# Fitting an antibody to the helices and loops of a bacterial immunity protein

How does an antibody grip a surface where greasy side chains sit among glutamates? Covering valine, leucine and proline is generally favorable, but covering a carboxylate costs it its water, and the binder has to offer something in return. That is the problem posed by this site on a contact-dependent growth inhibition system immunity protein from Streptomycetaceae.

Target sequence: MTRPVNRGRSIEELERERSPAPPADATRLVAAVHALRCQPIGELTVEAMRLLIRQDVGLRYLLPMAVELLQENPLAEGDLYPGDLLSAALSRDPAVWNKSPELRQVLCVIVSELVVVPPTLQEVIKQFRTASRCPGTAVAGGGVRSVGS

Starting antibody Fv: VH: EVQLQESGPSLVKPSQTLSLTCSVTGDSVRYYIYSWIRKFPGNKLEYMGYIDGAGSTYYHPSLKSRISITRDTSKNQYYLQLNSVTTEDTATYYCASRLRGVWGAGTTVTVSS VL: DIVLTQSPATLSVTPGDSVSLSCRASQSIEFFLHWYQQKSHESPRLLIKYASWLASGIPSRFSGSGSGTDFTLSINSVETEDFGMYFCQQRFTEPHTFGGGTKLEIK

A model of the two together, with the target as the first chain:
């Protein structure tokens, strides 16, 4: 499940893959991603994690960290809106979660506990619940595991 | 940083109604599930019930006839009401954020004549 | 209701000892088990989420393991601030019941 990772290492170090320096005319996004890949993951801000996750960068290392933070604050905000980190995580290709089924189940619980969903999150939560086949709420509906199992 | 704090009377007479308030800061009662839990003398914990962000409730079956959990979203508070108390309801009462696992400091309520 | 049985009821140790506390569920709860610490005159403090996930701010000497029906909380090199009560709670189905607790006390 979640295992300790040396958070003093960067994504570049953890993946053992160096990216070439971006060209001088690179967009701000490309330059930012390159720079953030070189920062220790323990020093990444919510916005840095949101940006990298949105770009599918370092997911193996960043998704466990993001889920850890989202358990404490599902509406954690980077630079865009409350819950923008959650949105970035939930909007990953479903195949990402097949590699991490326990993280997927934890995200299912997080979204079920957010009963009144902010408008900015409604569609992404609906799509995630459907794609991940989340059970009902962890409360009365979530008791499905105990009923027929 | 989510903080929860219980308030209410420390002494209630048998057959009366126990009423407690949980004040929540750093979080909104509109979005999350909040619970009431009590600890009896002898350290036994009992999950009493919850209220969710839509205002729907769950009550432990043993308490269902006597318990009510409500909220006031404008004050960011939720409440416990336990009717017809007896000395067996003497306990420390906690409010808790279900998802975050954060508990209030607790308030000790003694039911005694 | 799912019954959680914690053992031992009391565990007397010297600071520096490593210990394990057991929580056994009456039926499978997959990995939906949380561990709490409660010291005298304090509120419960979340230690472990989902059997093995260390809660924010909890020292790394705490760890959790298990799935299904058998769960263990381990404390590597007990410190003086670790003495108190430890409770498990299942989050698999309502009501989210608690174990009876283990008292960790100084020998």
């Amino acid at each position: 499940m979640t295992r300790p990772v040396n958070r003093g290492r960067s994504i570049e170090e953890l993946e053992r893959e160096r990216s070439p320096a971006p060209p001088a005319d690179a967009t701000r996004l490309v330059a930012a991603v390159h720079a953030l890949r070189c920062q220790p993951i323990g020093e990444l801000t919510v916005e840095a994690m949101r940006l990298l996750i949105r770009q599918d960068v370092g997911l193996r290392y960043l998704l466990p960290m993001a889920v850890e933070l989202l358990q404490e604050n599902p509406l954690a905000e980077g630079d865009l809106y409350p819950g923008d980190l959650l949105s970035a995580a939930l909007s990953r290709d479903p195949a990402v979660w097949n590699k991490s089924p326990e993280l997927r189940q934890v995200l299912c619980v997080i979204v079920s506990e957010l009963v009144v969903v902010p408008p900015t999150l409604q569609e992404v939560i609906k799509q995630f619940r459907t794609a991940s086949r989340c059970p009902g709420t962890a409360v009365a509906g979530g008791g499905v595991r105990s009923v027929g199992s | 940083e989510v903080q929860l704090q219980e308030s209410g009377p420390s002494l209630v007479k048998p057959s009366q109604t126990l009423s407690l308030t949980c004040s929540v800061t750093g979080d909104s009662v509109r979005y999350y599930i909040y619970s009431w839990i009590r600890k009896f003398p002898g350290n036994k914990l009992e999950y009493m019930g919850y209220i969710d962000g839509a205002g729907s409730t769950y009550y432990h079956p043993s308490l269902k006839s006597r318990i009510s959990i409500t909220r006031d979203t404008s004050k960011n508070q939720y409440y416990l009401q336990l009717n017809s108390v007896t000395t067996e309801d003497t306990a420390t009462y906690y409010c808790a954020s279900r998802l975050r696992g954060v508990w209030g400091a607790g308030t000790t309520v003694t039911v005694s004549s | 209701d799912i019954v959680l049985t914690q053992s031992p009821a009391t565990l007397s140790v010297t600071p520096g000892d490593s210990v394990s506390l057991s929580c056994r569920a009456s039926q499978s709860i997959e990995f939906f088990l949380h561990w709490y610490q409660q010291k005298s005159h304090e509120s419960p403090r979340l230690l472990i989420k989902y059997a093995s996930w260390l809660a924010s701010g909890i020292p790394s000497r705490f760890s959790g393991s298990g799935s299904g029906t058998d769960f263990t909380l381990s404390i590597n090199s007990v410190e003086t601030e670790d003495f108190g009560m430890y409770f498990c709670q299942q989050r698999f189905t309502e009501p989210h019941t608690f174990g009876g607790g283990t008292k960790l006390e100084i020998k």

Every structure and binding effect here is computed, not measured. H: and L: mark the antibody's heavy and light chains, and residues without a prefix belong to the target. Numbering runs sequentially along each chain rather than following an antibody scheme. Each mutant is built on, and compared with, the baseline: the best design so far.

## 1. H:Y32→I and H:D52→H

H:Y32 in CDR-H1 rests against P74 and L114, while H:D52 in CDR-H2 touches V115. What happens with isoleucine and histidine in their places?

Prediction: The mutant ranks lower, and its binding pose is uncertain. Isoleucine may cover the proline less well than a flat ring does, though histidine could also be responsible.

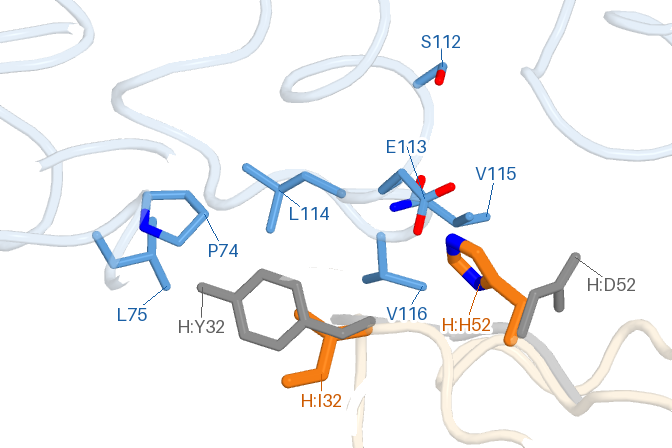
H:Y32→I and H:D52→H overlaid on the baseline pose near P74, L114 and V115, with old side chains gray, new ones orange and target residues blue. The close-ups each come from a single predicted structure, whose polar contacts are dashed; a bond that most other predictions lack is treated as absent in the text.

## 2. H:Y32→Q and L:F92→W

Can glutamine take over from H:Y32 at P74 and L114, while tryptophan replaces L:F92, a CDR-L3 residue with no consistent target contact?

Prediction: Predicted affinity decreases. No reliable complex emerges, but a flexible amide seems a poor match for two nonpolar partners. The tryptophan's effect cannot be separated out.

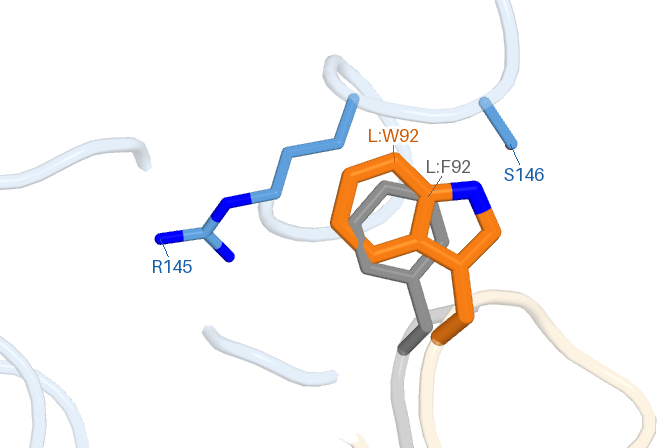
L:F92→W overlaid on the baseline pose beside R145 and S146.

## 3. H:Y32→R, H:Y50→N and H:Y58→F

Arginine now replaces the ring at P74 and L114, and two CDR-H2 tyrosines without lasting target contacts also change. How does the combination fare?

Prediction: It ranks lower and cannot be placed with confidence. Burying a charge against proline and leucine may be costly, and the other mutations could disturb CDR-H2.

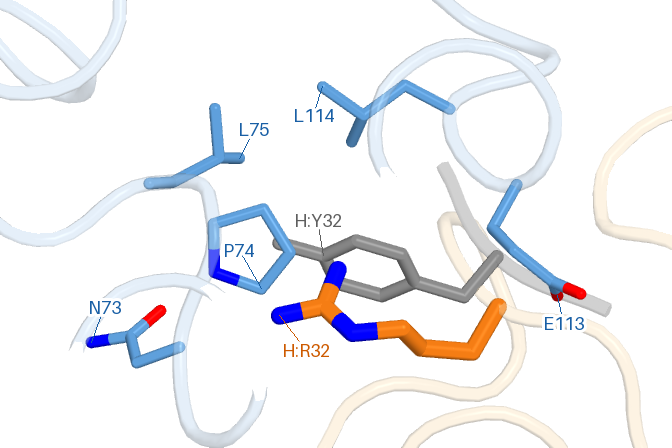
H:Y32→R near P74, L75, E113 and L114.

## 4. H:Y32→F and L:R91→I

What if the ring on P74 and L114 loses only its hydroxyl, and L:R91, which has no regular target partner in CDR-L3, becomes isoleucine?

Prediction: Predicted affinity increases, and both mutations enter the baseline. The pose shifts, with H:F32 still against P74 and L114 and L:I91 making no lasting contact. An aromatic ring appears to suit this patch, but the contacts do not explain the gain or show which mutation supplies it.

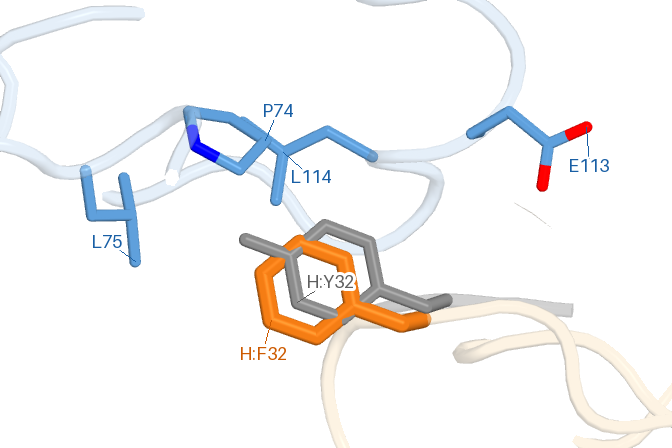
H:Y32→F beside P74, L75, E113 and L114.

## 5. H:D52→A and L:Y50→H

H:D52 touches V115, and L:Y50 in CDR-L2 lies against the helical residues Q71 and V106. What do smaller side chains do here?

Prediction: This mutant ranks far lower, with no dependable pose. Either mutation could remove useful packing.

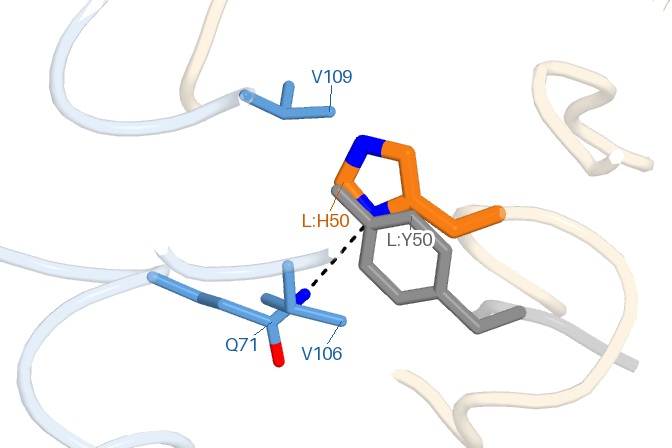
L:Y50→H near Q71, V106 and V109.

## 6. L:F31→W

L:F31 in CDR-L1 leans on E102 and Q105. How does the larger ring system of tryptophan compare?

Prediction: Predicted affinity is far lower, and this mutation alone is responsible. The geometry is unresolved, but the indole may be too bulky to fit beside the helix.

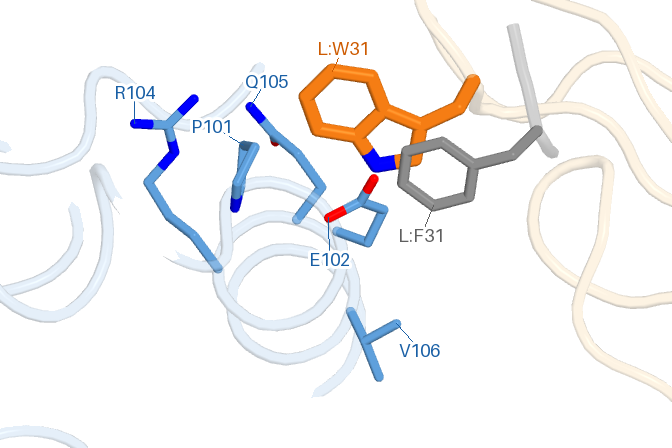
L:F31→W beside E102, Q105 and V106.

## 7. H:S56→R and L:F32→H

H:S56 in CDR-H2 grazes S146 and V147, and L:F32 in CDR-L1 just reaches Q105 and V109. What follows when arginine and histidine take these marginal positions?

Prediction: Predicted affinity decreases sharply, leaving no trustworthy pose. Arginine may crowd the target loop, or histidine may be too polar beside V109.

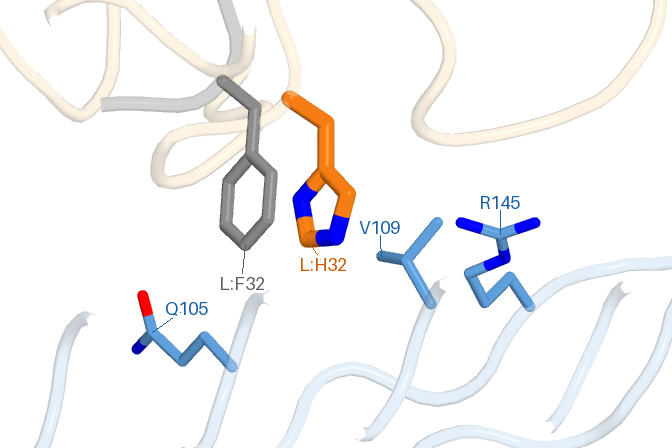
L:F32→H near Q105, V109 and R145.

## 8. H:R98→K

H:R98 in CDR-H3 lies against E113 and forms a salt bridge with it. Can lysine, with the same charge, do the same job?

Prediction: The lysine mutant ranks far lower, and its placement is uncertain. Charge alone seems insufficient: arginine's longer reach and flat, hydrogen-bonding guanidinium group may matter too.

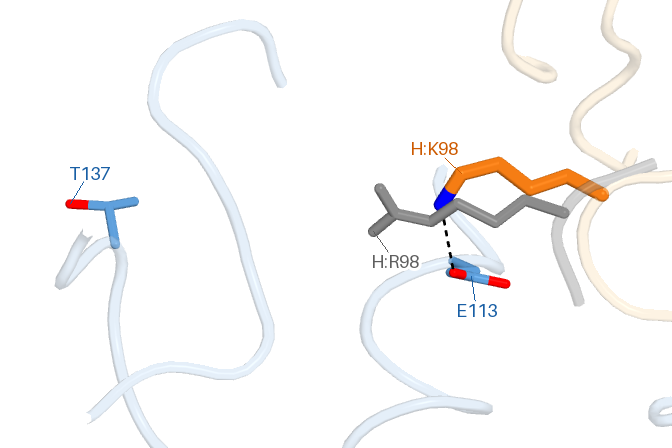
H:R98→K with E113 and T137.

## 9. H:L99→F

Next along CDR-H3, H:L99 contacts P74 and E113. What does an aromatic side chain change?

Prediction: Predicted affinity is higher, so H:F99 joins the baseline. In a shifted pose, the ring meets V109, E113 and A138. H:F32 adds contacts with L75 and E113, and H:R100 reaches Q71, while H:R98 loses its salt bridge to E113. The new packing plausibly outweighs that loss.

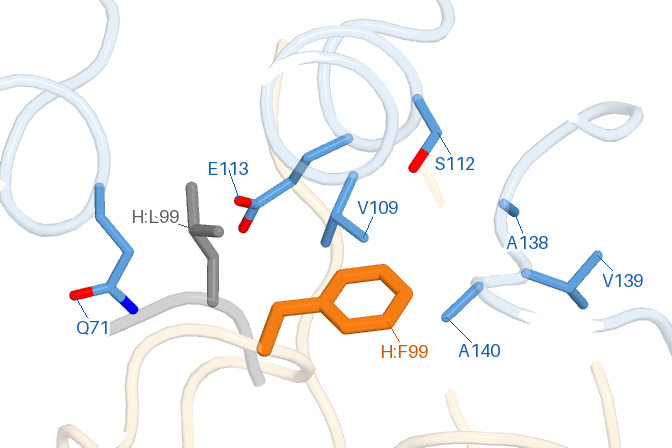
H:L99→F among V109, E113 and A138.

## 10. H:F32→K and H:R100→K

H:F32 now covers P74, L75, E113 and L114. H:R100 in CDR-H3 touches Q71 and P74, hydrogen-bonds to the E72 backbone and forms a salt bridge with E113. Can lysine serve at both positions?

Prediction: The pair ranks far lower, without a convincing pose. Lysine offers neither a ring face nor arginine's spread of hydrogen-bond donors, so both mutations may contribute.

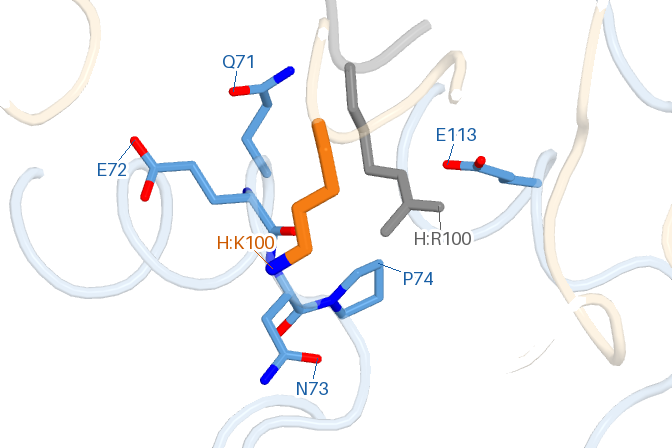
H:R100→K overlaid on the baseline pose near Q71, E72, P74 and E113.

## 11. H:R30→L and H:Y31→N

In CDR-H1, H:R30 brushes V116, while H:Y31 sits against V116 and P118. How do leucine and asparagine compare?

Prediction: Predicted affinity is much lower. The new contacts cannot be assigned, but a small, polar asparagine may leave the valine and proline poorly covered.

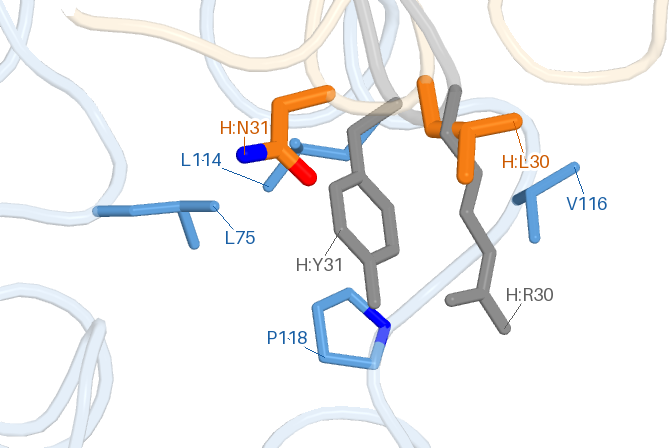
H:R30→L and H:Y31→N overlaid on the baseline pose near V116 and P118.

## 12. L:Y50→T

L:Y50 still spans Q71 and V106. Is threonine, which has a hydroxyl but no ring, a workable substitute?

Prediction: This single mutation ranks far lower and yields no reliable complex. Threonine is probably too short to bridge the two residues.

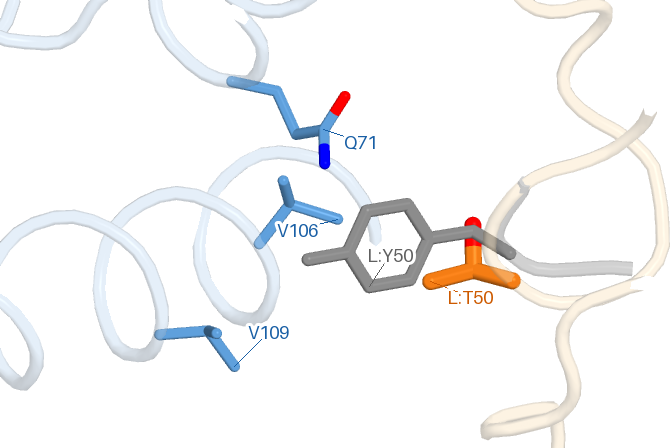
L:Y50→T overlaid on the baseline pose beside Q71, V106 and V109.

## 13. H:Y31→R, H:A54→R and L:I91→R

H:Y31 contacts V116 and P118, H:A54 in CDR-H2 skims V115 and V116, and L:I91 just reaches A140. What if all three become arginine?

Prediction: Predicted affinity decreases steeply, and the pose is undetermined. Three long, charged side chains may be too much for these nonpolar surroundings, though none can be singled out.

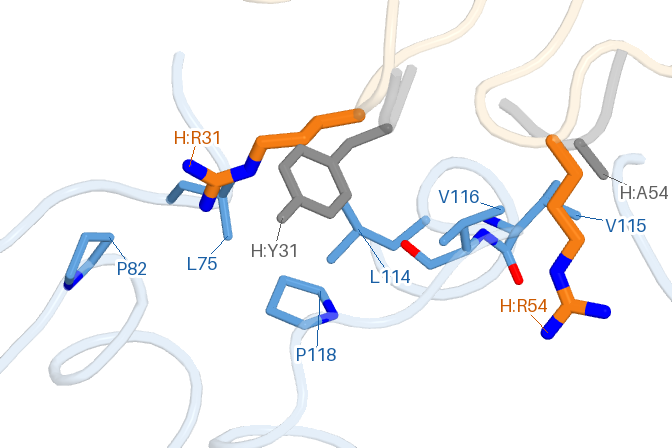
H:Y31→R and H:A54→R overlaid on the baseline pose near V115, V116 and P118.

## 14. H:Y59→R, L:F32→P and L:T93→I

L:F32 now rests on V109 and A140. H:Y59 in CDR-H2 and L:T93 in CDR-L3 make only glancing contact, with S149 and G143 respectively. What comes of changing them together?

Prediction: The mutant ranks far lower, with no clear binding mode. Proline is a plausible cause, since it removes the aromatic ring and constrains the CDR-L1 backbone, but it is not tested alone.

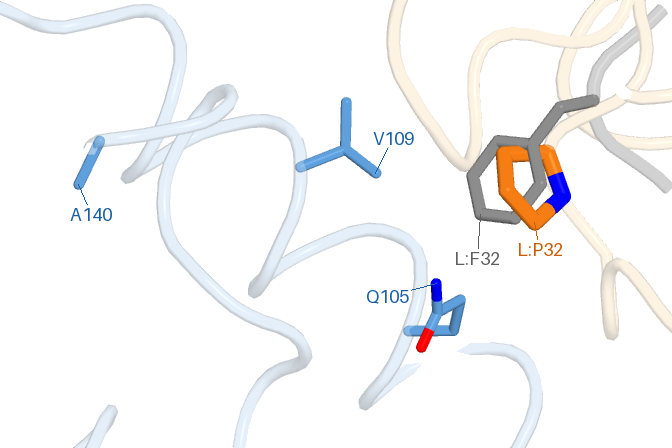
L:F32→P near Q105, V109 and A140.

## 15. L:F31→M, L:Y50→H and L:S56→N

L:F31 lies along E102, Q105 and V106, L:Y50 meets Q71 and V106, and L:S56 in CDR-L2 grazes E72. How does the site respond to methionine, histidine and asparagine?

Prediction: Predicted affinity is far lower, and the contacts are uncertain. L:Y50→H also appears in mutant 5, and threonine alone is costly there, so suspicion falls on the loss of tyrosine.

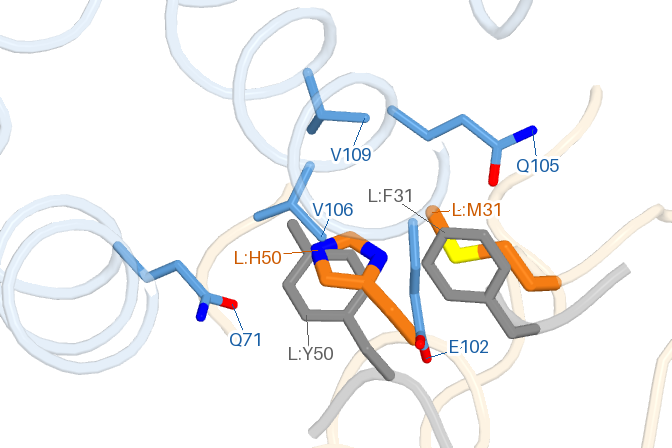
L:F31→M and L:Y50→H with Q71, E102, Q105 and V106.

## 16. H:F99→L, L:F32→L and L:E94→D

H:F99 touches V109, E113 and A138, L:F32 touches V109 and A140, and L:E94 in CDR-L3 has no consistent partner. What happens when both rings become leucine and the acid is shortened?

Prediction: This mutant ranks higher and becomes the baseline. The pose shifts, placing H:L99 against P74, I110 and E113, with its backbone hydrogen-bonded to Q71. L:L32 only skims Q105 and V109, and L:D94 remains unengaged.

H:R98 regains its packing and salt bridge with E113, and L:Y50 gains a hydrogen bond to Q71. In exchange, H:F32 loses E113, and H:R100 gives up its Q71 packing and E113 salt bridge. Since phenylalanine outranks leucine in mutant 9, the preference in CDR-H3 may depend on the light chain, or the other mutations may outweigh the reversal.

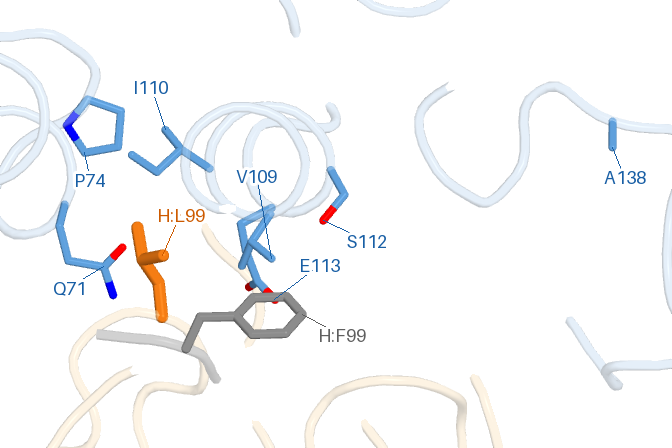
H:F99→L among Q71, P74, V109, I110 and E113.

## 17. H:Y31→R, H:I33→V and L:F31→M

H:Y31 now only brushes E113, L114 and V115. H:I33, also in CDR-H1, contacts E113 and V115, and L:F31 contacts E102 and Q105. How do arginine, valine and methionine fare?

Prediction: Predicted affinity increases, and all three mutations are kept. With another shift in pose, H:R31 lies against L75, while H:V33 touches E113 and hydrogen-bonds to it through its own backbone. L:M31 retains E102, and neighboring L:E30 picks up Q105.

The smaller valine may let CDR-H1 approach more closely, though no mutation is isolated. H:Y31→R and L:F31→M also occur in mutants 13 and 15, so their value seems to depend on context.

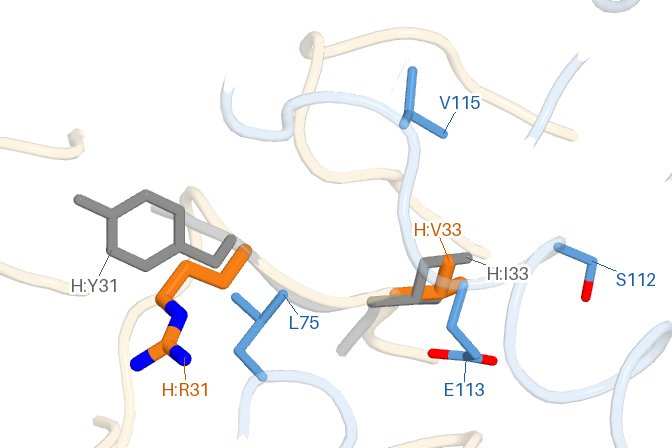
H:Y31→R and H:I33→V near L75, E113 and V115.

## The final design

Mutant 17 is the overall best and ranks far higher than the start, with a confidently modelled interface. It carries H:Y31→R, H:Y32→F, H:I33→V, L:F31→M, L:F32→L, L:R91→I and L:E94→D.

Final sequence: VH: EVQLQESGPSLVKPSQTLSLTCSVTGDSVRRFVYSWIRKFPGNKLEYMGYIDGAGSTYYHPSLKSRISITRDTSKNQYYLQLNSVTTEDTATYYCASRLRGVWGAGTTVTVSS VL: DIVLTQSPATLSVTPGDSVSLSCRASQSIEMLLHWYQQKSHESPRLLIKYASWLASGIPSRFSGSGSGTDFTLSINSVETEDFGMYFCQQIFTDPHTFGGGTKLEIK

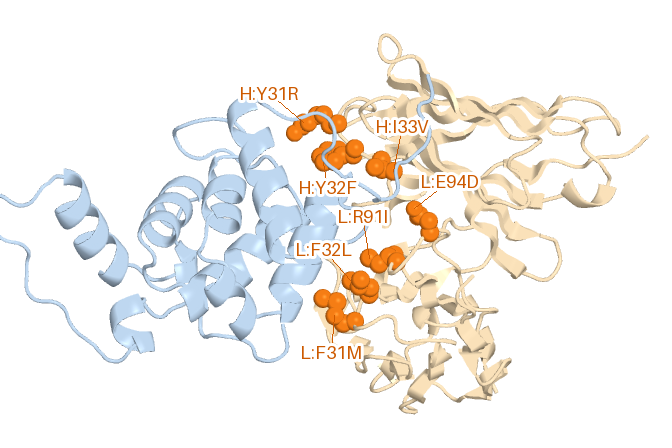
The whole final complex, with the target pale blue, the binder pale orange and side chains that differ from the start as orange spheres.

## What this target wants from a binder

On the heavy chain, the predictions favor nonpolar cover for P74 alongside polar partners for the glutamates. Aromatic H:F32 covers P74 and L114, while H:L99 meets P74 and I110, a position where phenylalanine also works in a different pose. H:R98 pairs with E113, the backbone of compact H:V33 adds a hydrogen bond to it, and H:R100 holds the E72 backbone. In the final model, H:D52 touches V115 and joins H:Y50 in engaging R145.

On the light chain, they favor tyrosine at L:Y50, which hydrogen-bonds to Q71 and covers V106 and V109, and methionine or phenylalanine beside E102. L:W53 lies across M1, V67, E68, L103 and V106, and L:K49 pairs with E72, although no mutant tests either residue.

The clearest things to avoid are H:R98→K, L:Y50→T and L:F31→W, each of which sharply lowers predicted affinity on its own. Non-aromatic replacements for H:F32 and histidine in place of L:Y50 also look unfavorable, though that evidence comes only from combined mutations.